Researcher: The target is a bacterial alkylmercury lyase: MIDQDLTQQAFTTILKHFVATGRAPHYGELANALEVGMEEAREVQRAAVEASPIASCWLAHDTDHIESYAPFSNVPTQYLISVDGTRKWYGQCGMESLAVRWLFPGQEVVVESRCLDCGESIRVRARDEEILEIEPETAVGYMPSPFAASRVGSAAFN

The starting nanobody is: EVQLQASGGGLVQAGGSLRLSCAASRSILSMFLLGWYRQAPGKQRELVASISILDITYYPDSVKGRFAISRDNAENTVYLQMNSLKPEDTAVYYCNTGDSFDERFWGQGTQVTVSS

In silico complex, binder last:
């Protein structure tokens, strides 16, 4: 049985590492951060990924390496997320990319992506509960509702 | 599906202090954003403090320097320390998650009344 407190610490530790470095930790880095052995770190990492309330967390196929850890992607995607113009991450989907604003209250978050139908650039600028700008303004067709709608999951922008 | 219930309000004279508590029905460790909101009669609900899972805080100018949000993950509790209270701080205070993916539940808040 895996320790729930350690799993919750791992969840937060992985997110903080992503924010600080732009990538997920290797489970050896997680082991050092949690002050546990390598085998326990592998187990707790898998538990944190599987217990995530957000569906877009998984390990790369047949490995112990994090490929997606919502709201971030550990591999390049079409979703480029920036905060205050300088820090950049890849997102897994449009809604998860916008959820980055909840990590940085009071700060502007910009998500850049491509339209799934035509390939044109889409840019959304948000701060807290407000969507400040959508370019082009017509890029609302497949967004399911205002970005303020509450849902847990990984709905993609279209 | 999280239940968040605010308490600790009351009547206080201007310049006084209060500490509000918000009890959660499940662990708050994994919640991206926790916040305190207030609503005065006839006005829209407004955010007065928030704290992210990264421990980044935000306060609007109207309360900055007077209010402090904190959390205790072991007790699943969020706090709002309110100092130098003014009559315009009179409102019902609520806590909730700022996570736009969750349906928000605005249960009973706690009334804060600041007399002159």
């Amino acid at each position: 049985m895996i320790d729930q407190d350690l799993t919750q610490q791992a969840f937060t530790t992985i997110l903080k590492h992503f924010v600080a470095t732009g990538r997920a930790p290797h489970y050896g880095e997680l082991a050092n951060a949690l002050e546990v052995g390598m085998e326990e770190a592998r187990e707790v990492q898998r538990a944190a990924v599987e217990a995530s309330p957000i569906a877009s967390c998984w390990l790369a196929h047949d490995t112990d390496h994090i490929e997606s850890y919502a709201p971030f992607s550990n591999v390049p995607t079409q979703y480029l997320i920036s905060v205050d113009g300088t820090r950049k991450w890849y997102g897994q989907c449009g809604m998860e990319s916008l959820a980055v604003r909840w990590l940085f209250p009071g700060q502007e978050v910009v998500v850049e992506s491509r339209c799934l139908d035509c390939g044109e650039s889409i840019r959304v600028r948000a701060r807290d509960e407000e969507i400040l700008e959508i370019e082009p303004e017509t890029a609302v067709g497949y967004m399911p509702s205002p970005f303020a709608a509450s849902r847990v999951g990984s709905a993609a922008f279209n | 599906e999280v239940q968040l219930q605010a308490s600790g309000g009351g009547l206080v004279q201007a310049g006084g202090s209060l500490r509000l508590s918000c009890a959660a029905s499940r662990s708050i460790l994994s919640m991206f954003l926790l916040g305190w909101y207030r609503q005065a009669p006839g006005k829209q609900r407004e955010l007065v403090a928030s704290i992210s899972i990264l421990d980044i805080t935000y306060y609007p100018d109207s309360v900055k320097g007077r209010f402090a949000i904190s959390r205790d993950n072991a007790e699943n509790t969020v706090y709002l320390q309110m100092n130098s209270l003014k009559p315009e701080d009179t409102a019902v205070y609520y806590c909730n998650t700022g996570d736009s993916f969750d349906e928000r539940f605005w249960g009973q808040g706690t009334q804060v009344t600041v007399s002159s």

How does it sit?

Modeller: Structures and outcomes here are all computed, with each effect resting on a predicted interface rather than a measurement. Numbering runs sequentially along each chain, without an antibody scheme.

CDR1 lies against the target's Gln8, Phe11, Ile54, Pro71 and Trp102. CDR2 covers a largely hydrophobic patch including the target's Leu15, Val19 and Leu103 to Pro105. There, binder Ser52 hydrogen-bonds to the backbone of target Leu103, and binder Asp55 forms a salt bridge with target Lys16. CDR3 reaches the target's Met95, Glu129 and Val152.

Researcher: What does alanine in place of Ile56, in CDR2, do?

Modeller: It ranks worse. Isoleucine rests on the target's Phe104 and Pro105, while alanine reaches only Pro105. Binder Ser52 also loses its hydrogen bond, so the branched side chain may help seat the loop. The starting design remains the parent, the best so far.

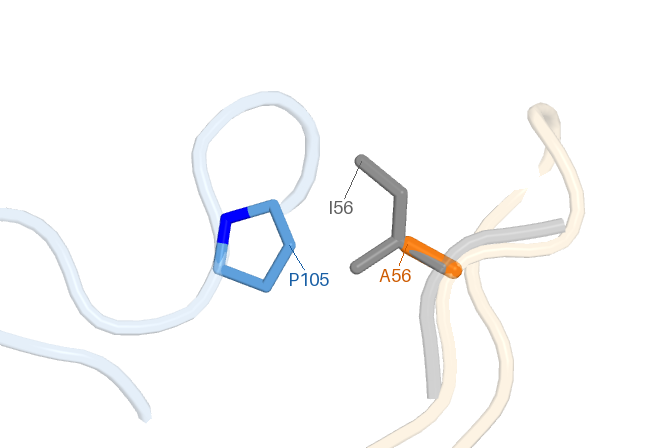
Alanine in place of Ile56 by target Pro105, with the old binder overlaid on the new pose; old side chains are gray, new ones orange and target residues blue. These views use one predicted model apiece and draw its polar contacts as dashes; a bond that most other predictions lack is treated as absent in the text.

Researcher: And tyrosine in place of Ile53 in CDR2, with alanine in place of Ser100 in CDR3?

Modeller: That mutant ranks far worse. Tyrosine keeps isoleucine's contacts with the target's Phe11 and Leu15 and adds a hydrogen bond to Thr12. Alanine grazes the target near Met95, where serine had no steady contact. These gains don't explain the drop, and neither edit is isolated.

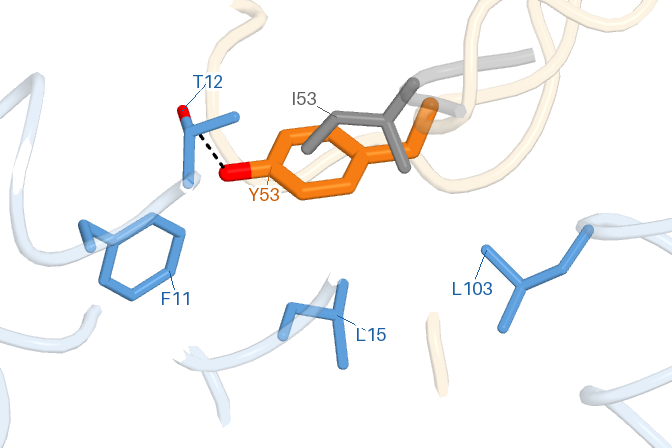
Tyrosine in place of Ile53, with target Phe11, Thr12, Leu15 and Leu103.

Researcher: What about tyrosine in place of Asp55?

Modeller: It is predicted to be severely damaging, and the mutant cannot be placed with confidence. A neutral ring cannot reproduce the salt bridge to target Lys16, which may help anchor CDR2.

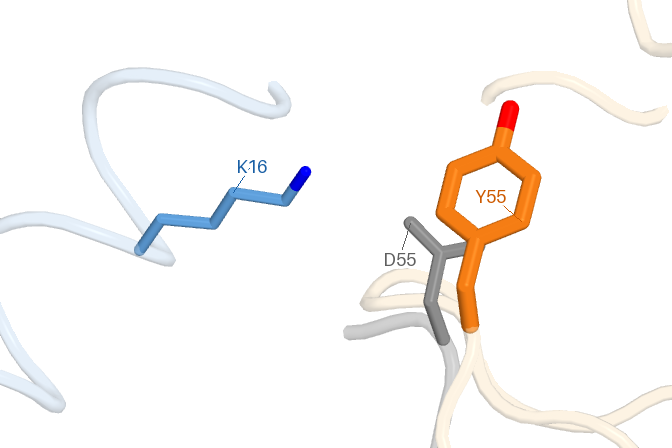
Tyrosine in place of Asp55, overlaid on the earlier pose by target Lys16.

Researcher: How does tryptophan in place of Ile56 fare?

Modeller: It ranks far worse. The ring touches the target's Val19 and Phe104 but gives up Pro105. Taken with alanine, this suggests the site suits a medium-sized side chain spanning Phe104 and Pro105.

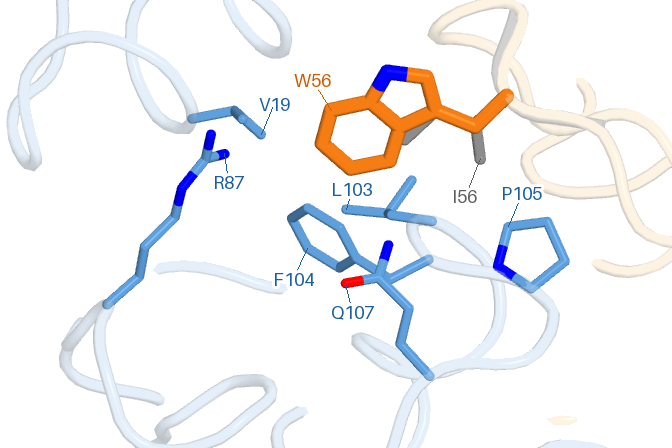
Tryptophan in place of Ile56, near target Val19, Phe104 and Pro105.

Researcher: Suppose we combine valine in place of Ile53, arginine in place of Tyr58 and glutamate in place of Asp102.

Modeller: The combination ranks worse. Valine keeps target Leu15 but loses Phe11. Arginine leaves the target's Pro105 and Gly106 for a salt bridge with Asp128. In CDR3, where aspartate only brushed target Ser150, glutamate pairs with Arg101 and meets Leu98 and Trp102. The new charge pairs apparently don't offset the losses, which include binder Ser52's hydrogen bond.

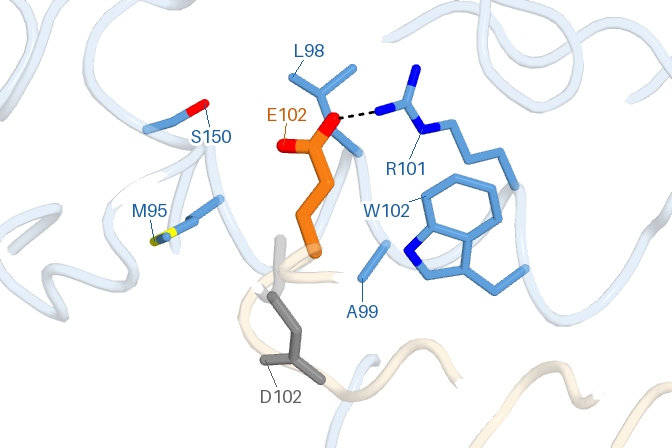
Glutamate in place of Asp102 near target Leu98, Arg101 and Trp102, with the old binder overlaid on the new pose.

Researcher: What happens with tyrosine in place of Phe32, in CDR1?

Modeller: It is predicted to be tolerated, with little change, so the parent stays. The ring still sits against the target's Pro71, Trp102 and Leu103. A new hydrogen bond to the backbone of target Ala70 perhaps balances the lost contact with target Ile54.

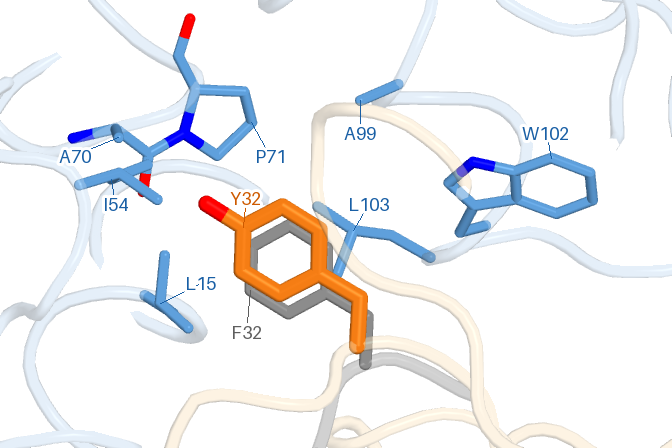
Tyrosine in place of Phe32, among target Ala70, Pro71, Trp102 and Leu103.

Researcher: And histidine in place of Ser30, together with isoleucine in place of Leu54?

Modeller: This mutant ranks better and becomes the parent. In CDR1, histidine keeps target Phe11 and extends to Pro53. In CDR2, isoleucine retains the target's Lys16, Val19 and Phe104 and gains Leu15, with Leu103 dropping out in this model. Either edit could be improving the fit.

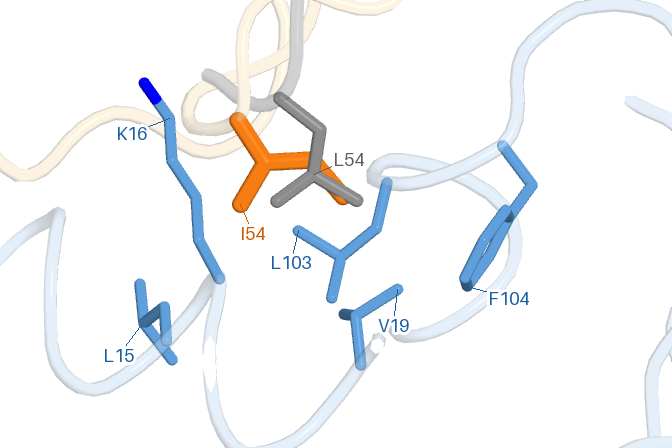
Isoleucine in place of Leu54, against target Leu15, Lys16, Val19 and Phe104.

Researcher: What of leucine in place of His30, valine in place of binder Ile54 and methionine in place of Ile56?

Modeller: Together they rank worse. Leucine loses target Pro53 and the shorter valine loses Phe104, while methionine keeps both Phe104 and Pro105. Reduced coverage is a plausible cause, though no single edit can be blamed.

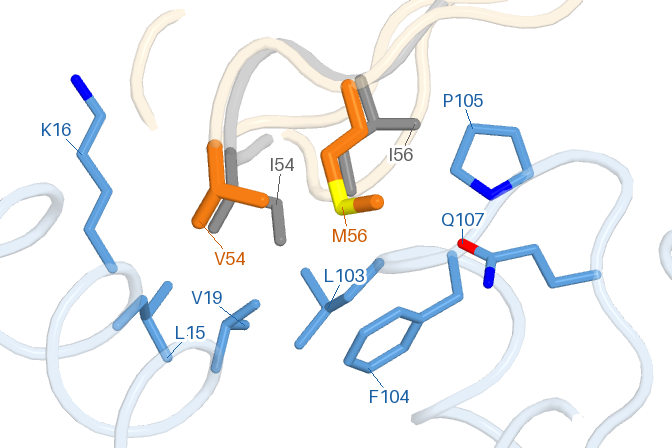
Valine in place of Ile54 and methionine in place of Ile56, near target Leu15, Val19, Phe104 and Pro105.

Researcher: How about phenylalanine in place of Leu33 and methionine in place of Phe101?

Modeller: The pair is predicted to be damaging. In CDR1, the new ring keeps target Trp102 but loses Pro105. In CDR3, methionine stays on target Met95 and exchanges Phe157 for Glu96. Each edit gives up a nonpolar contact, which may be the cost.

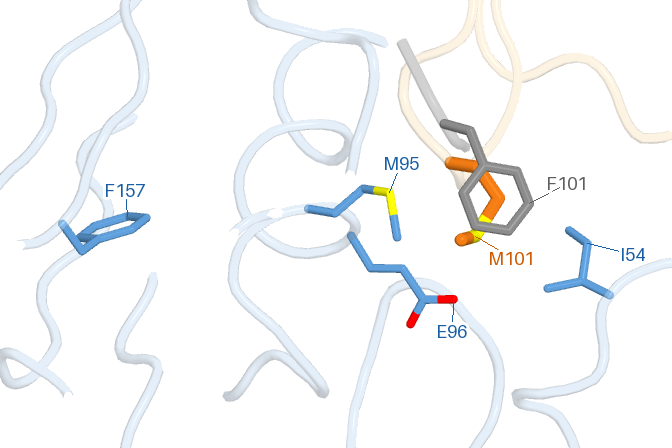
Methionine in place of Phe101, with target Met95, Glu96 and Phe157.

Researcher: What does isoleucine in place of Gly98, in CDR3, do?

Modeller: It ranks better and is carried forward. Glycine made no steady contact, whereas isoleucine lies against target Trp102, probably burying more of that large ring. Binder Ile53 also picks up target Leu103, and binder Ser100 meets target Ile54.

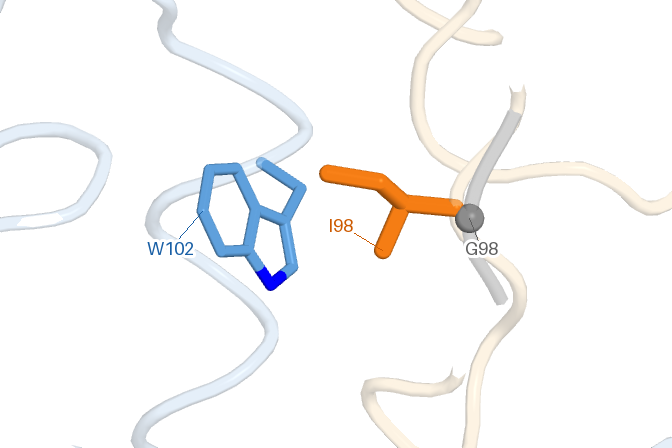
Isoleucine in place of Gly98, beside target Trp102.

Researcher: And valine in place of Ser52, with asparagine in place of Asp102?

Modeller: The mutant ranks far worse. Valine has no hydroxyl to bond with the backbone of target Leu103, and binder Ile53 and Ile54 lose that leucine too. Asparagine trades the parent's salt bridge with target Arg101 for a hydrogen bond, keeps one to Trp102 and adds one to Met95's backbone. The loosened CDR2 looks the likelier cause.

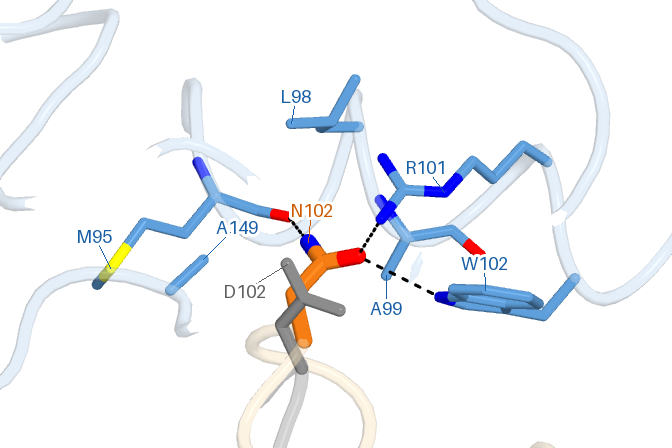
Asparagine in place of Asp102, near target Met95, Arg101 and Trp102.

Researcher: What about aspartate in place of Ile53?

Modeller: This edit is predicted to be very damaging. Aspartate still touches the target's Phe11 and Leu15 but loses Leu103, the pose shifts, and binder Ser52's hydrogen bond disappears. Burying a charge among nonpolar side chains is probably costly.

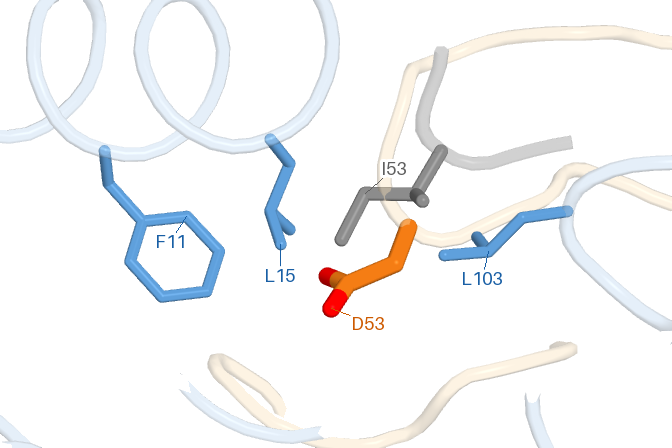
Aspartate in place of Ile53, with target Phe11, Leu15 and Leu103.

Researcher: Take leucine in place of Tyr58, asparagine in place of Asp102 and leucine in place of Arg104.

Modeller: These edits are predicted to be advantageous together, giving a new parent. Binder Leu58 keeps tyrosine's contacts with the target's Pro105 and Gly106. Asparagine again replaces the salt bridge with hydrogen bonding, to the target's Arg101, Trp102 and Met95 backbone. Binder Leu104 abandons arginine's salt bridge with target Glu129 and settles on Phe147. The credit can't be divided, but asparagine's presence here points to valine at 52 as the earlier problem.

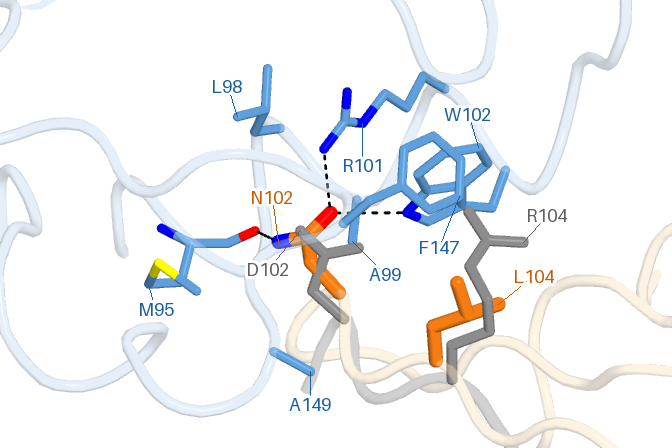
Asparagine in place of Asp102 and leucine in place of Arg104, with target Met95, Arg101, Trp102 and Phe147.

Researcher: Then what does glycine in place of Leu104 do?

Modeller: It ranks about the same, and the parent keeps leucine. Glycine loses target Phe147 and only skims Pro146. However, binder Tyr37 takes up Phe147, while binder Ile98 and Trp106 engage Pro146, so neighbours seem to compensate.

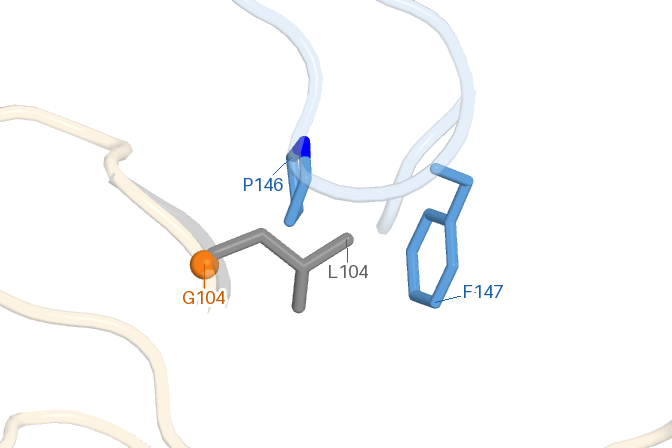
Glycine in place of Leu104, near target Pro146 and Phe147.

Researcher: And tryptophan in place of Leu58, with methionine in place of Asn102?

Modeller: That pairing ranks worse. Tryptophan touches the same target residues as leucine, Pro105 and Gly106. Methionine stays against the target's Met95 and Ala99 but makes none of asparagine's hydrogen bonds. Their loss is the likelier explanation, though the edits aren't separated.

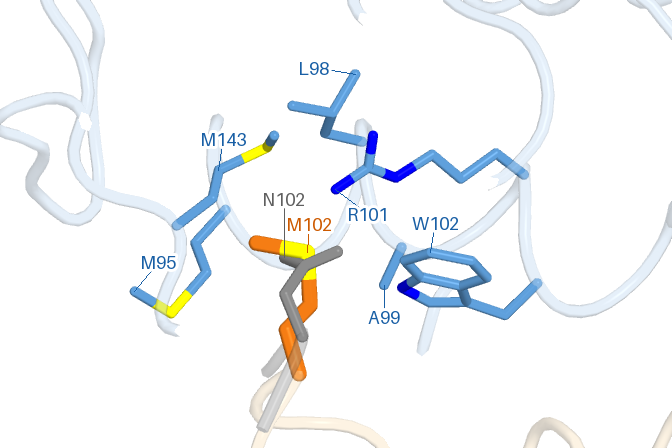
Methionine in place of Asn102, near target Met95, Ala99, Arg101 and Trp102.

Researcher: How does aspartate in place of Ser100 fare?

Modeller: It ranks far worse. Like serine, it touches target Ile54, but the pose shifts, binder Leu33 loses target Pro105 and binder Ser52 loses its hydrogen bond. A charge beside that nonpolar side chain may be hard to accommodate.

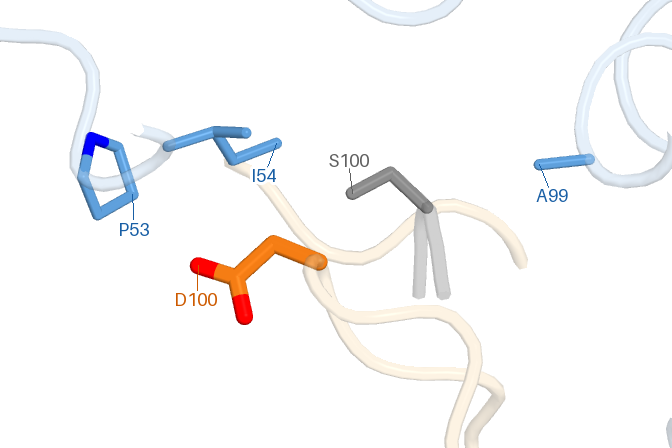
Aspartate in place of Ser100, with target Pro53, Ile54 and Ala99.

Researcher: What about lysine in place of Ser52 and glutamate in place of Asp55?

Modeller: The predicted damage is severe, and no reliable pose emerges. Lysine is much longer than the serine that bonds to target Leu103. Glutamate keeps the charge that pairs with target Lys16 but changes its reach. Either could unseat CDR2.

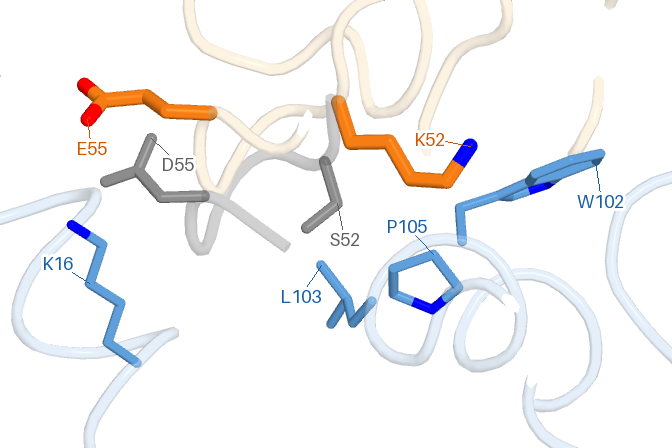
Lysine in place of Ser52 and glutamate in place of Asp55, with target Lys16, Trp102, Leu103 and Pro105.

Researcher: Which design is best overall?

Modeller: The parent carrying His30, Ile54, Leu58, Ile98, Asn102 and Leu104. It ranks far better than the start and has a confidently predicted interface, though real binding is unknown.

Its sequence is: EVQLQASGGGLVQAGGSLRLSCAASRSILHMFLLGWYRQAPGKQRELVASISIIDITLYPDSVKGRFAISRDNAENTVYLQMNSLKPEDTAVYYCNTIDSFNELFWGQGTQVTVSS

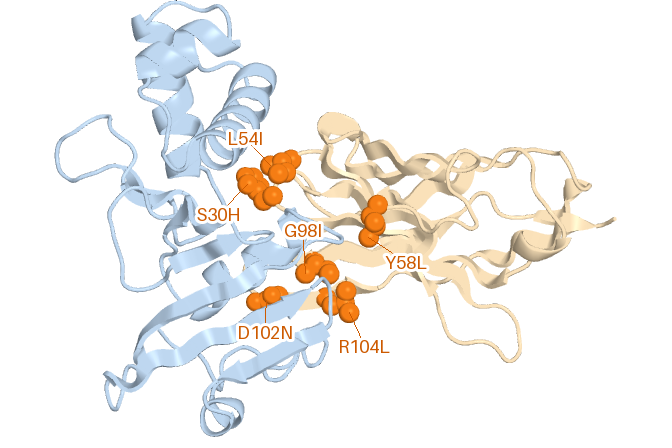
The final complex, with the target pale blue, the binder pale orange and side chains that differ from the start as orange spheres.

Researcher: So what does this target want from a binder?

Modeller: The predictions favor a closely fitted CDR2. Binder Ser52 bonds to the backbone of target Leu103, and binder Asp55 pairs with target Lys16. Isoleucines at binder positions 53, 54 and 56 cover the target's Phe11, Leu15, Val19 and Leu103 to Pro105.

Around that core, they favor an aromatic ring at binder position 32 and a hydrophobic side chain at 98 against target Trp102. His30, Leu33, Leu58, Phe101 and a hydrogen-bonding Asn102 also suit the binder, though each was tested only alongside other edits. Binder position 104 is forgiving.

They disfavor replacing binder Ser52 or Asp55, putting a negative charge at 53 or 100, and making 56 much smaller or larger. Extra hydrogen bonds or salt bridges are no assurance of improvement, especially when CDR2 loses its hold.